User: The target is the ClpS core domain-containing adaptor protein from flowering plants: MAMPIAGLGKGGGVLDKPVIEKTTPGRESEFDLRKSRKLSPPFRVMLHNDNYNKREYVVQVLMKVIPGMTLDNAVNIMQEAHYNGLSMVIVCGQSDAEEHCTQLRGNGLLSTIEPASGGC

The starting minibinder is: PLSEEEKRETAILAIALFRLMDLDEVSEEDKMRAYQLIMKYAPILHEALIATFGELGSPEFSREVDEAVKNMSLEEIDEKLEEYRKIYNQ

Computed backbone of the complex, before any changes:
């Protein structure tokens, strides 16, 4: 809420662009595009750093929960989360992403999902 | 392919490498070498860890990991994993 609107305040006095162009009302708010994105948009499953779980446990959970996860990928995901605070685990459909996130969190890991439609 | 006992021994060494990466008393140089060994042997470590998932928390398994961490150098772990990699590739 406050983040999107509060950010515009810093932009200064160019009211004609920040208000309308930032929201692009009417064009992409059409039900067809939004419904299509909600029904099947790709989501990123993210792993956050935590200081509680041992490295081998994080890797084991990734290999157990995520289909097709190899040891080398799991180790790199774990290391990236450790050093950068956050790592991307997998990109998949919303249902699968929610299920994977639930499984990761159920095993004690810190995981979230986010839409992947805005990029790679 | 590795026998079931060879997979178990490989899994013990894999977990030992992960523990070396976590221990504060291990130098940053040795932690990096442990990571490099994990990446070097990743295919056989993967197979071994999958095969032994049911054991990985057991007290017996944990004692064997502790003995490896205490008693084996990174060079010895490398040599043993190389032996198993050769068997795996046959």
């Amino acid at each position: 809420m406050a983040m999107p609107i509060a950010g515009l305040g810093k932009g200064g006095g160019v009211l004609d662009k920040p208000v309308i162009e930032k929201t692009t009302p009417g064009r992409e708010s059409e039900f067809d595009l939004r419904k299509s994105r909600k029904l099947s948009p790709p989501f990123r499953v993210m792993l956050h750093n935590d200081n509680y779980n041992k490295r081998e446990y994080v890797v084991q959970v990734l290999m157990k929960v995520i289909p097709g996860m190899t040891l080398d990928n799991a180790v790199n995901i774990m290391q990236e989360a450790h050093y950068n605070g956050l790592s991307m685990v997998i990109v998949c459909g919303q249902s699968d992403a929610e299920e994977h996130c639930t499984q990761l969190r159920g095993n004690g890991l810190l995981s979230t999902i986010e839409p992947a439609s805005g990029g790679c | 392919p590795l026998s079931e006992e060879e997979k178990r021994e490989t899994a013990i060494l894999a977990i030992a490498l992960f523990r070396l990466m976590d221990l504060d008393e291990v130098s940053e140089e040795d932690k990096m070498r442990a990571y490099q060994l994990i990446m070097k042997y990743a295919p056989i470590l993967h197979e071994a860890l999958i095969a032994t998932f049911g054991e990985l928390g057991s007290p017996e398994f944990s004692r064997e990991v502790d003995e490896a961490v205490k008693n084996m150098s990174l060079e010895e772990i490398d040599e043993k994993l190389e032996e198993y990699r050769k068997i795996y590739n046959q």

Where do they meet?

Advisor: Two binder helices cover a mostly helical site, with hydrophobic Val59, Met63, Leu71 and Val75 among polar residues such as Arg55, Glu56, Gln60, Asp72 and Asn76. Every structure and outcome here is a computational prediction, not an assay result.

User: Edits are always to the binder, and the starting design is our first baseline. What about tyrosine 35 to alanine with leucine 45 to isoleucine?

Advisor: In the second helix, Tyr35 rests on target Val75 and hydrogen-bonds to Asn76, while Leu45 meets target Leu71. Predicted affinity falls sharply, and no reliable pose emerges. Losing the ring and hydroxyl may be costly, though the edits aren't separated.

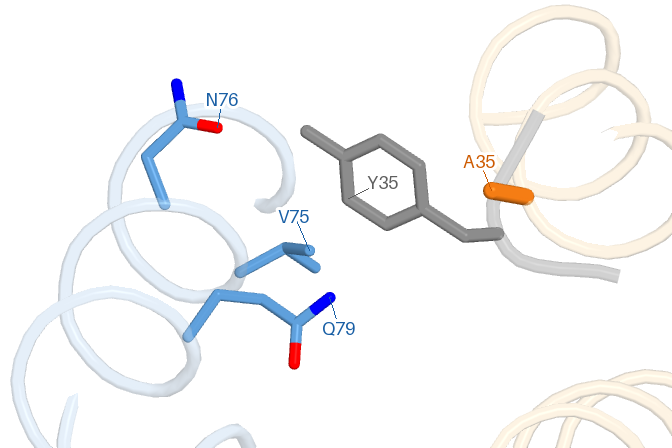
Tyrosine 35 to alanine near Val75 and Asn76, with the old side chain gray, the new orange and target residues blue. Dashes in these pictures mark polar contacts in a single prediction; only those that persist from model to model count as bonds in the text.

User: Aspartate 22 to serine, with methionine 39 to lysine?

Advisor: Asp22, in the first helix, forms a salt bridge with target Arg55; Met39, in the second, lies against target Asp72 and Val75. Predicted affinity falls. Ser22 hydrogen-bonds to Arg55 and Lys39 only grazes Asp72, so the lost charge pair or hydrophobic cover could be responsible.

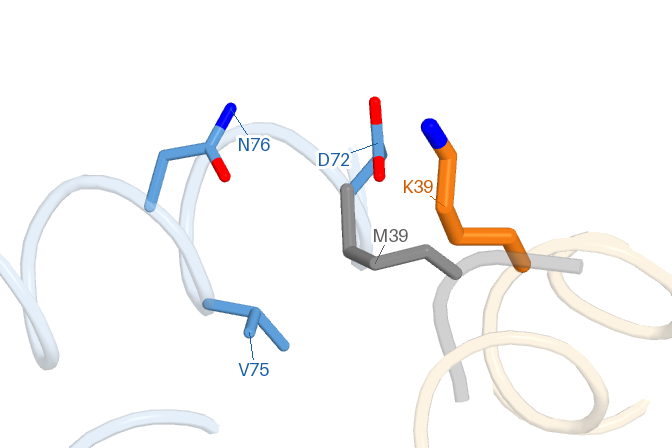
Methionine 39 to lysine near Asp72 and Val75.

User: Phenylalanine 18 to tyrosine?

Advisor: From the first helix, Phe18 contacts target Glu56, Val59 and Val75. Predicted affinity falls steeply, with no dependable pose. This largely hydrophobic spot probably dislikes added length and polarity.

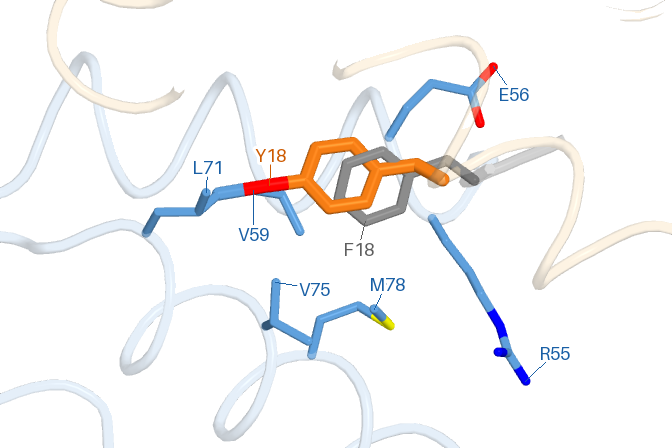
Phenylalanine 18 to tyrosine near Glu56, Val59 and Val75.

User: Isoleucine 44 and leucine 45, both to methionine?

Advisor: Ile44 has no lasting target contact, and Leu45 touches target Leu71. Predicted affinity rises, making this the baseline. Met44 stays off the target and Met45 still meets Leu71. Flexible methionine may fit better, but the contacts don't explain the gain.

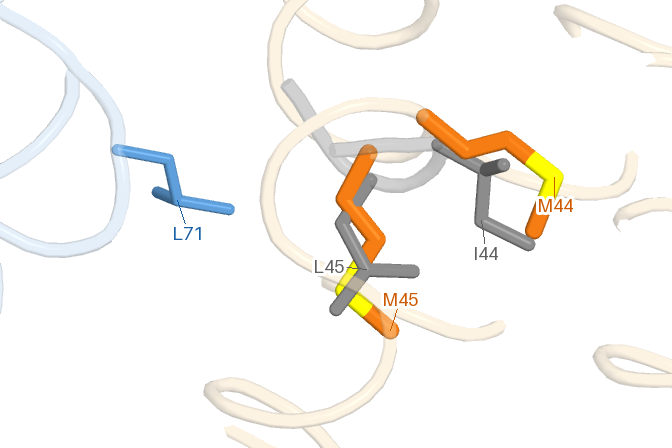
Isoleucine 44 and leucine 45 to methionine, shown with Leu71.

User: Phenylalanine 18 to arginine, with histidine 46 to threonine?

Advisor: Phe18 covers the target's two valines. His46 contacts target Met63, Thr70 and Leu71, hydrogen-bonding to Leu71's backbone. There is a large fall in predicted affinity, and placement is uncertain. Burying a charge or losing that bond could each hurt.

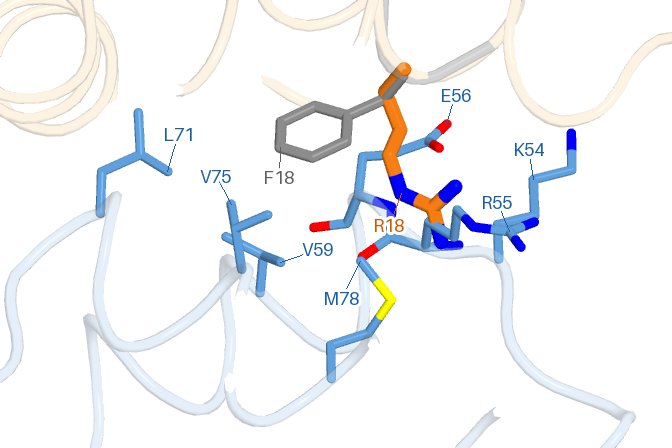
Phenylalanine 18 to arginine, overlaid on the earlier pose near Val59 and Val75.

User: Alanine 42 to methionine?

Advisor: Ala42, in the second helix, sits against target Asp72. Predicted affinity falls heavily, leaving no trustworthy pose. The helix likely passes too close for a long side chain.

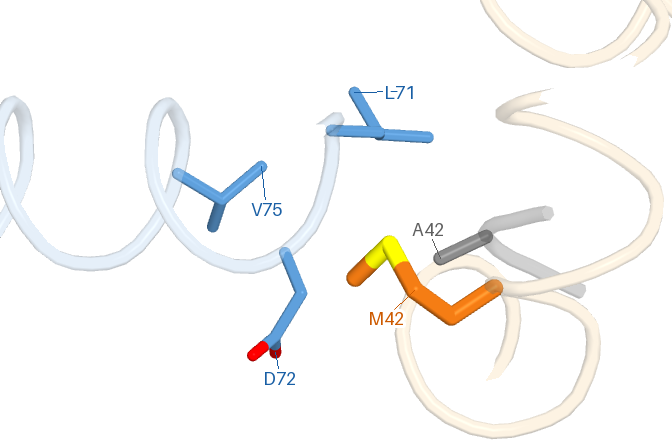
Alanine 42 to methionine near Leu71 and Asp72.

User: Isoleucines 38 and 50, both to leucine?

Advisor: Ile38 brushes target Leu71 and Val75, and Ile50 leans on target Met63. This candidate's predicted affinity falls. Leu38 brushes only Leu71, while Leu50 keeps Met63. Binder Leu49 gains Gln60, but Asp22 loses its hydrogen bond to the target's Arg55 backbone, suggesting a shifted fit.

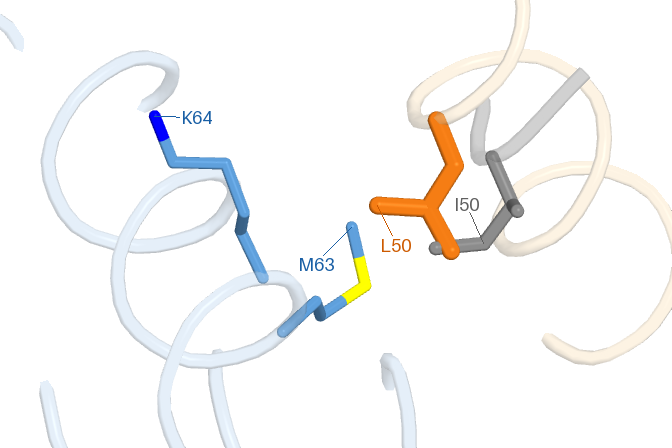
Isoleucine 50 to leucine near Met63 and Lys64.

User: Alanine 42 to isoleucine, with isoleucine 50 to leucine?

Advisor: The originals touch target Asp72 and Met63, respectively. Predicted affinity falls a long way, without a convincing pose. Crowding at position 42 is again plausible, though Leu50 may contribute.

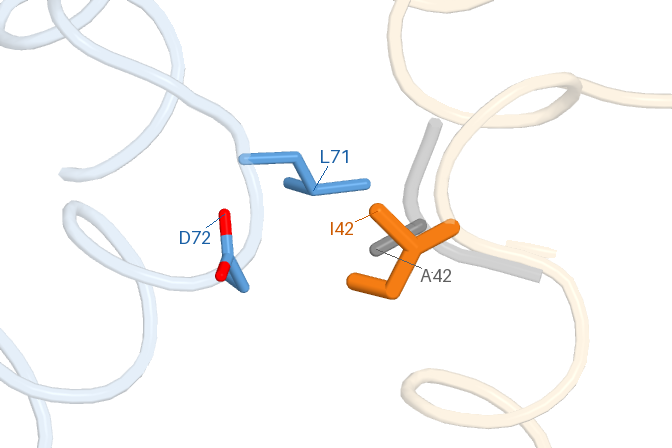
Alanine 42 to isoleucine near Leu71 and Asp72.

User: Aspartate 22 to glutamine, with phenylalanine 53 to serine?

Advisor: Asp22 pairs with target Arg55 but sits near the like-charged Glu56. Phe53 spans target Gln60, Met63 and Lys64. Predicted affinity holds about level, and the baseline stays. Gln22 hydrogen-bonds to Glu56 and Arg55's backbone; Ser53 loses steady contact, and binder Met21 and Ile50 leave Arg55 and Met63. Relieved repulsion may offset the losses.

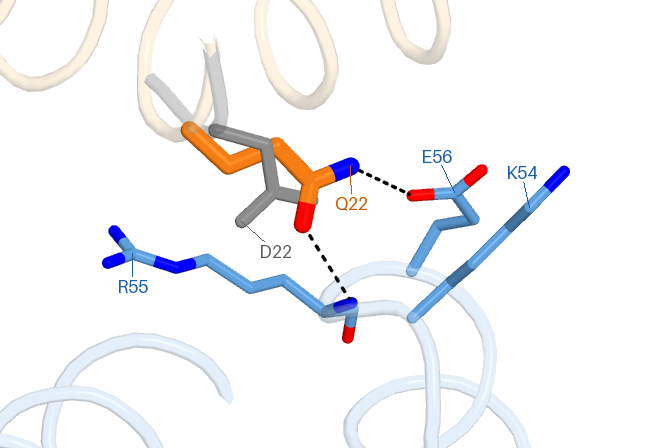
Aspartate 22 to glutamine near Arg55 and Glu56, with the old binder overlaid on the new pose.

User: Phenylalanine 18 to tryptophan, with methionine 21 to glutamine?

Advisor: Phe18 sits on target Glu56, Val59 and Val75; Met21 lies along target Arg55, bonding to it through the binder's backbone. Predicted affinity falls sharply, and the pose is unresolved. Tryptophan may be too bulky, but Gln21's share is unknown.

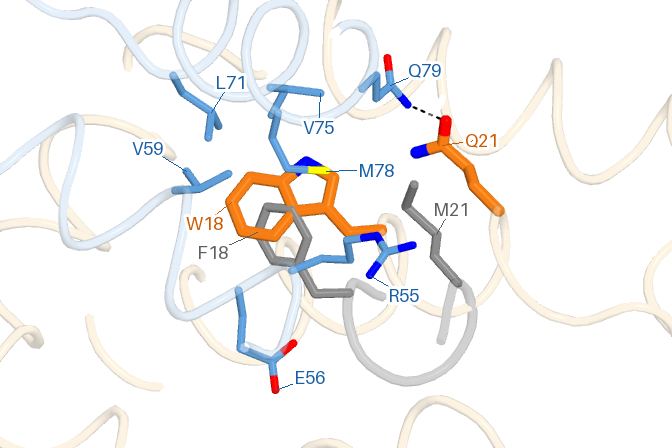
Phenylalanine 18 to tryptophan and methionine 21 to glutamine near Arg55, Val59 and Gln79.

User: Isoleucine 50 to valine, with leucine 56 to threonine?

Advisor: Ile50 contacts target Met63, and binder Leu56 contacts target Gln60. Predicted affinity rises, and both edits enter the baseline. Val50 only skims Met63, while Thr56 hydrogen-bonds to Gln60. Either a roomier fit or the polar pairing might help.

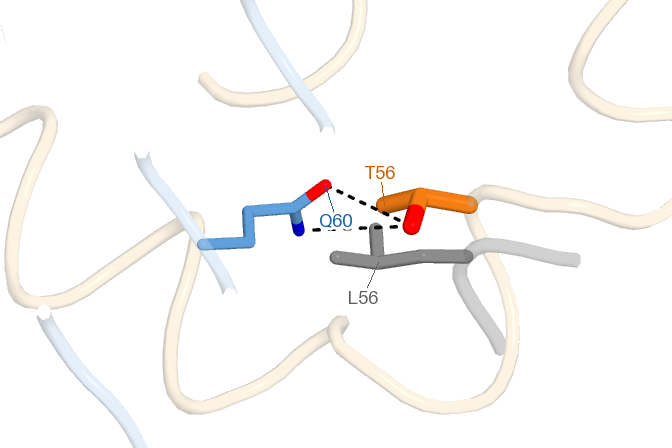
Leucine 56 to threonine beside Gln60.

User: Methionine 39 to phenylalanine, with methionine 45 to leucine?

Advisor: Met39 covers target Asp72 and Val75; Met45 touches target Leu71. The result is a steep fall in predicted affinity. Those contacts persist, Phe39 adds Asn76, and binder Leu49 reaches Met63, so contacts don't explain it. A rigid ring may fit poorly, and Leu45 undoes part of an earlier gainful pair.

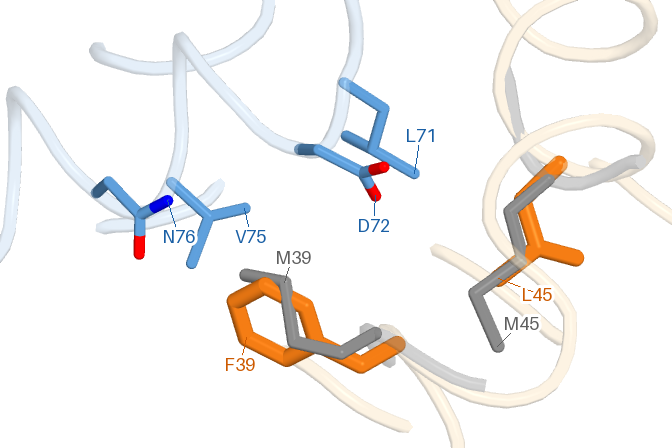
Methionine 39 to phenylalanine and methionine 45 to leucine near Leu71, Asp72 and Val75.

User: Threonine 56 back to leucine?

Advisor: Thr56 hydrogen-bonds to target Gln60. Predicted affinity is essentially unchanged, so the baseline keeps threonine. Leucine rests against Gln60 instead. The bond appears dispensable, which points to Val50 as the likelier source of the earlier gain.

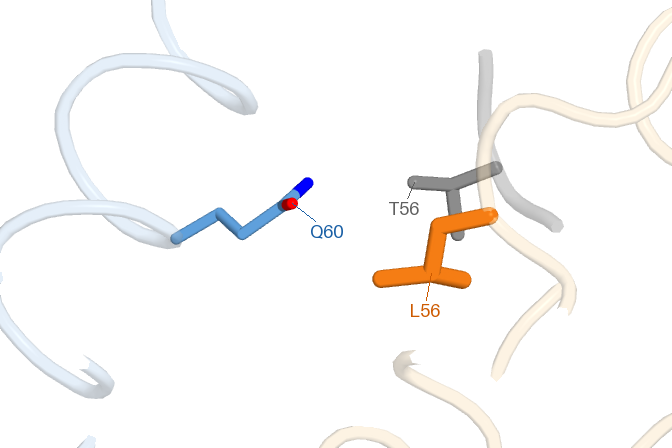
Threonine 56 to leucine beside Gln60.

User: Isoleucine 15 to valine, with phenylalanine 18 to tryptophan?

Advisor: Ile15, in the first helix, touches target Glu56. Phe18 now contacts target Arg55, Glu56, Val59, Val75 and Met78. Predicted affinity falls greatly, with no credible pose. Trimming a neighbor apparently doesn't make room for tryptophan.

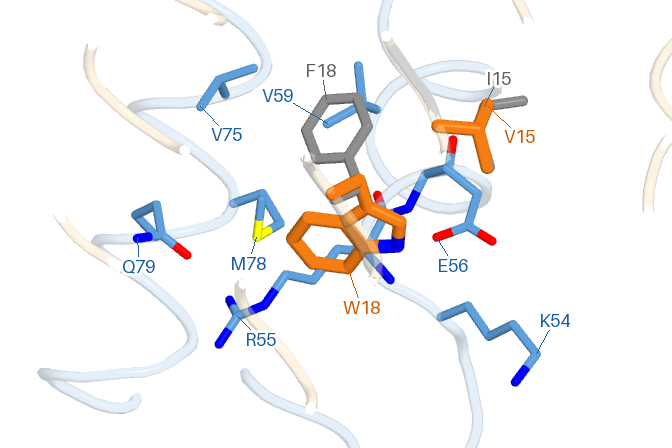
Isoleucine 15 to valine and phenylalanine 18 to tryptophan, overlaid on the earlier pose near Glu56 and Val59.

User: Aspartate 22 to glutamate?

Advisor: Asp22 makes its salt bridge with target Arg55, close to Glu56. Predicted affinity falls. Glu22 touches Arg55 without the bridge, and binder Phe18 and Met21 lose Arg55. The longer acid seems to keep the repulsion from Glu56 while forfeiting the compensating pair.

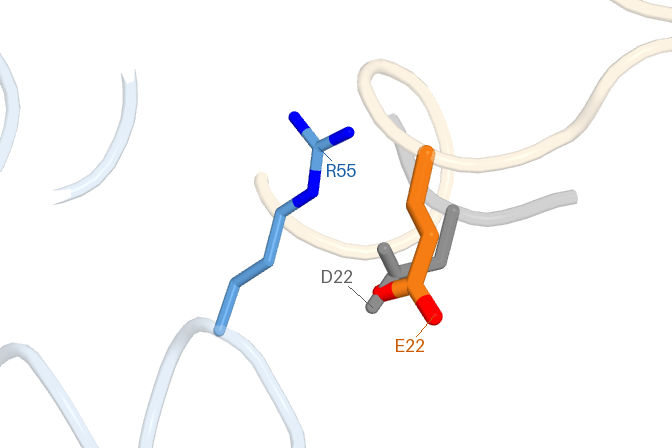
Aspartate 22 to glutamate beside Arg55.

User: Methionine 39 to leucine, with histidine 46 to asparagine?

Advisor: Met39 meets target Asp72 and Val75; His46 meets target Met63, Thr70 and Leu71, including its backbone. Predicted affinity falls substantially. Leu39 retains only Asp72, and Asn46 only Leu71, without the hydrogen bond. Both replacements probably lack the reach.

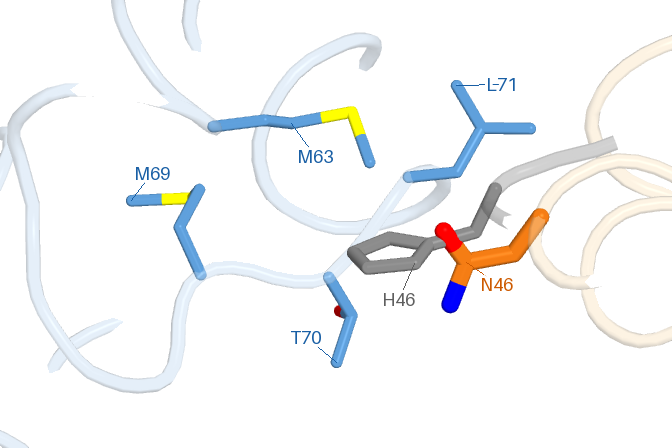
Histidine 46 to asparagine near Met63, Thr70 and Leu71.

User: Phenylalanine 18 to aspartate, with aspartate 22 to leucine?

Advisor: Phe18 covers the target's hydrophobic patch, and Asp22 pairs with target Arg55. Predicted affinity falls drastically, and no pose is dependable. The edits likely mismatch both spots, putting an acid by Val59 and Glu56 and a hydrocarbon by Arg55.

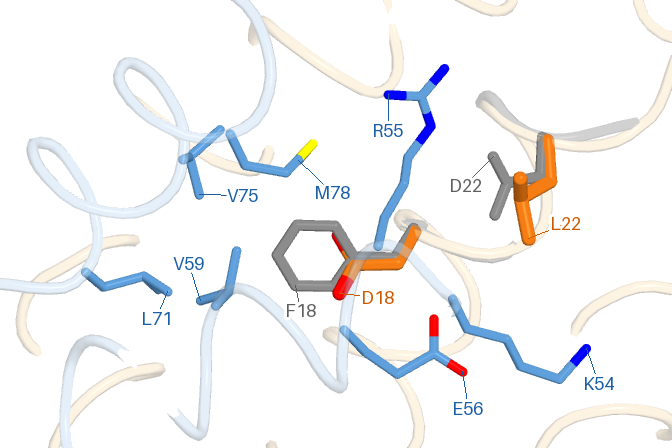
Phenylalanine 18 to aspartate and aspartate 22 to leucine, overlaid on the earlier pose near Arg55, Glu56 and Val59.

User: Isoleucine 15 to alanine, with phenylalanine 18 to tryptophan?

Advisor: Both originals touch target Glu56, with Phe18 extending to Val75 and Met78. Predicted affinity again falls far, and placement is unclear. Tryptophan fares poorly with every partner edit, suggesting its bulk is the trouble.

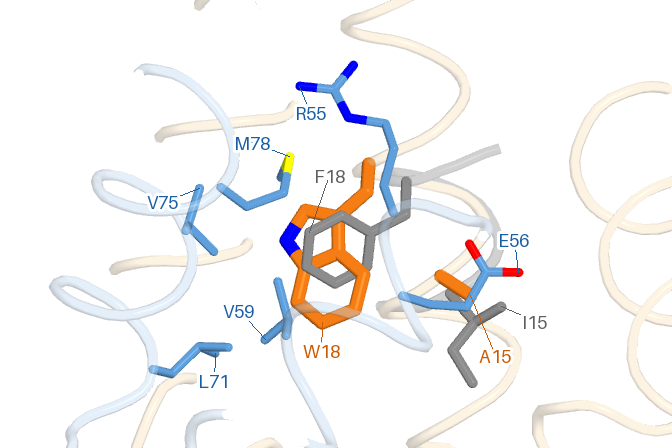
Isoleucine 15 to alanine and phenylalanine 18 to tryptophan near Glu56, Val59 and Val75.

User: Phenylalanine 18 to leucine?

Advisor: Phe18 contacts target Arg55, Glu56, Val59, Val75 and Met78. Predicted affinity rises, giving a new baseline. Leu18 keeps just Glu56 and Val59, but binder Ile38 settles onto Leu71, and Leu49 and Phe53 onto Met63. A smaller hydrophobic group may let the second helix seat better.

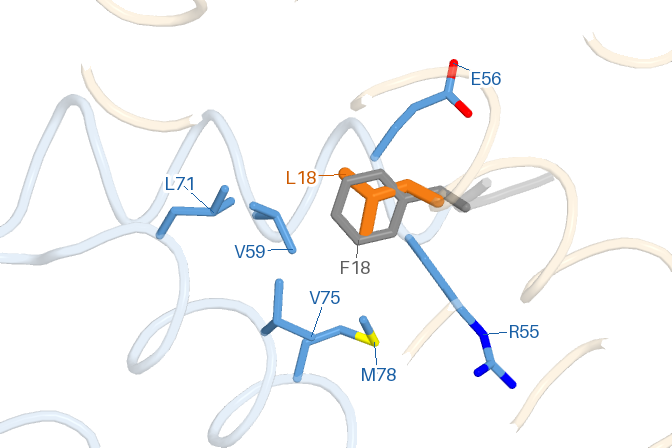
Phenylalanine 18 to leucine near Glu56, Val59 and Val75.

User: Which design comes out best, and what does this target want?

Advisor: That last candidate, carrying Leu18, Met44, Met45, Val50 and Thr56, has a confidently modelled interface and predicted affinity far above the start: PLSEEEKRETAILAIALLRLMDLDEVSEEDKMRAYQLIMKYAPMMHEALVATFGETGSPEFSREVDEAVKNMSLEEIDEKLEEYRKIYNQ

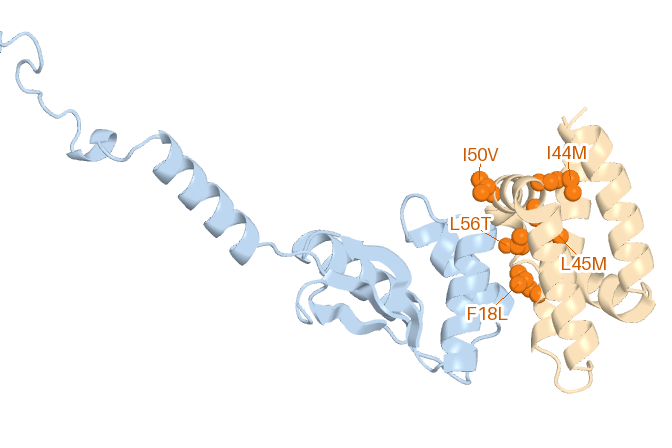
The final complex, target pale blue and binder pale orange, with side chains that differ from the start as orange spheres.

The predictions favor a compact hydrophobic residue at binder position 18, against target Val59, and small Ala42 by Asp72. Around target Met63 and Leu71, they favor hydrophobic Ile38, Met45, Leu49 and Val50, with His46 bonding to Leu71's backbone. Tyr35 and Met39 appear worth keeping over target Val75, though these, like His46, are only tested in paired edits.

At the polar edge, binder Asp22 suits target Arg55, and glutamine may serve too. Binder position 56 accepts threonine or leucine. The predictions argue against larger or charged residues at 18, bulk at 42 and glutamate at 22.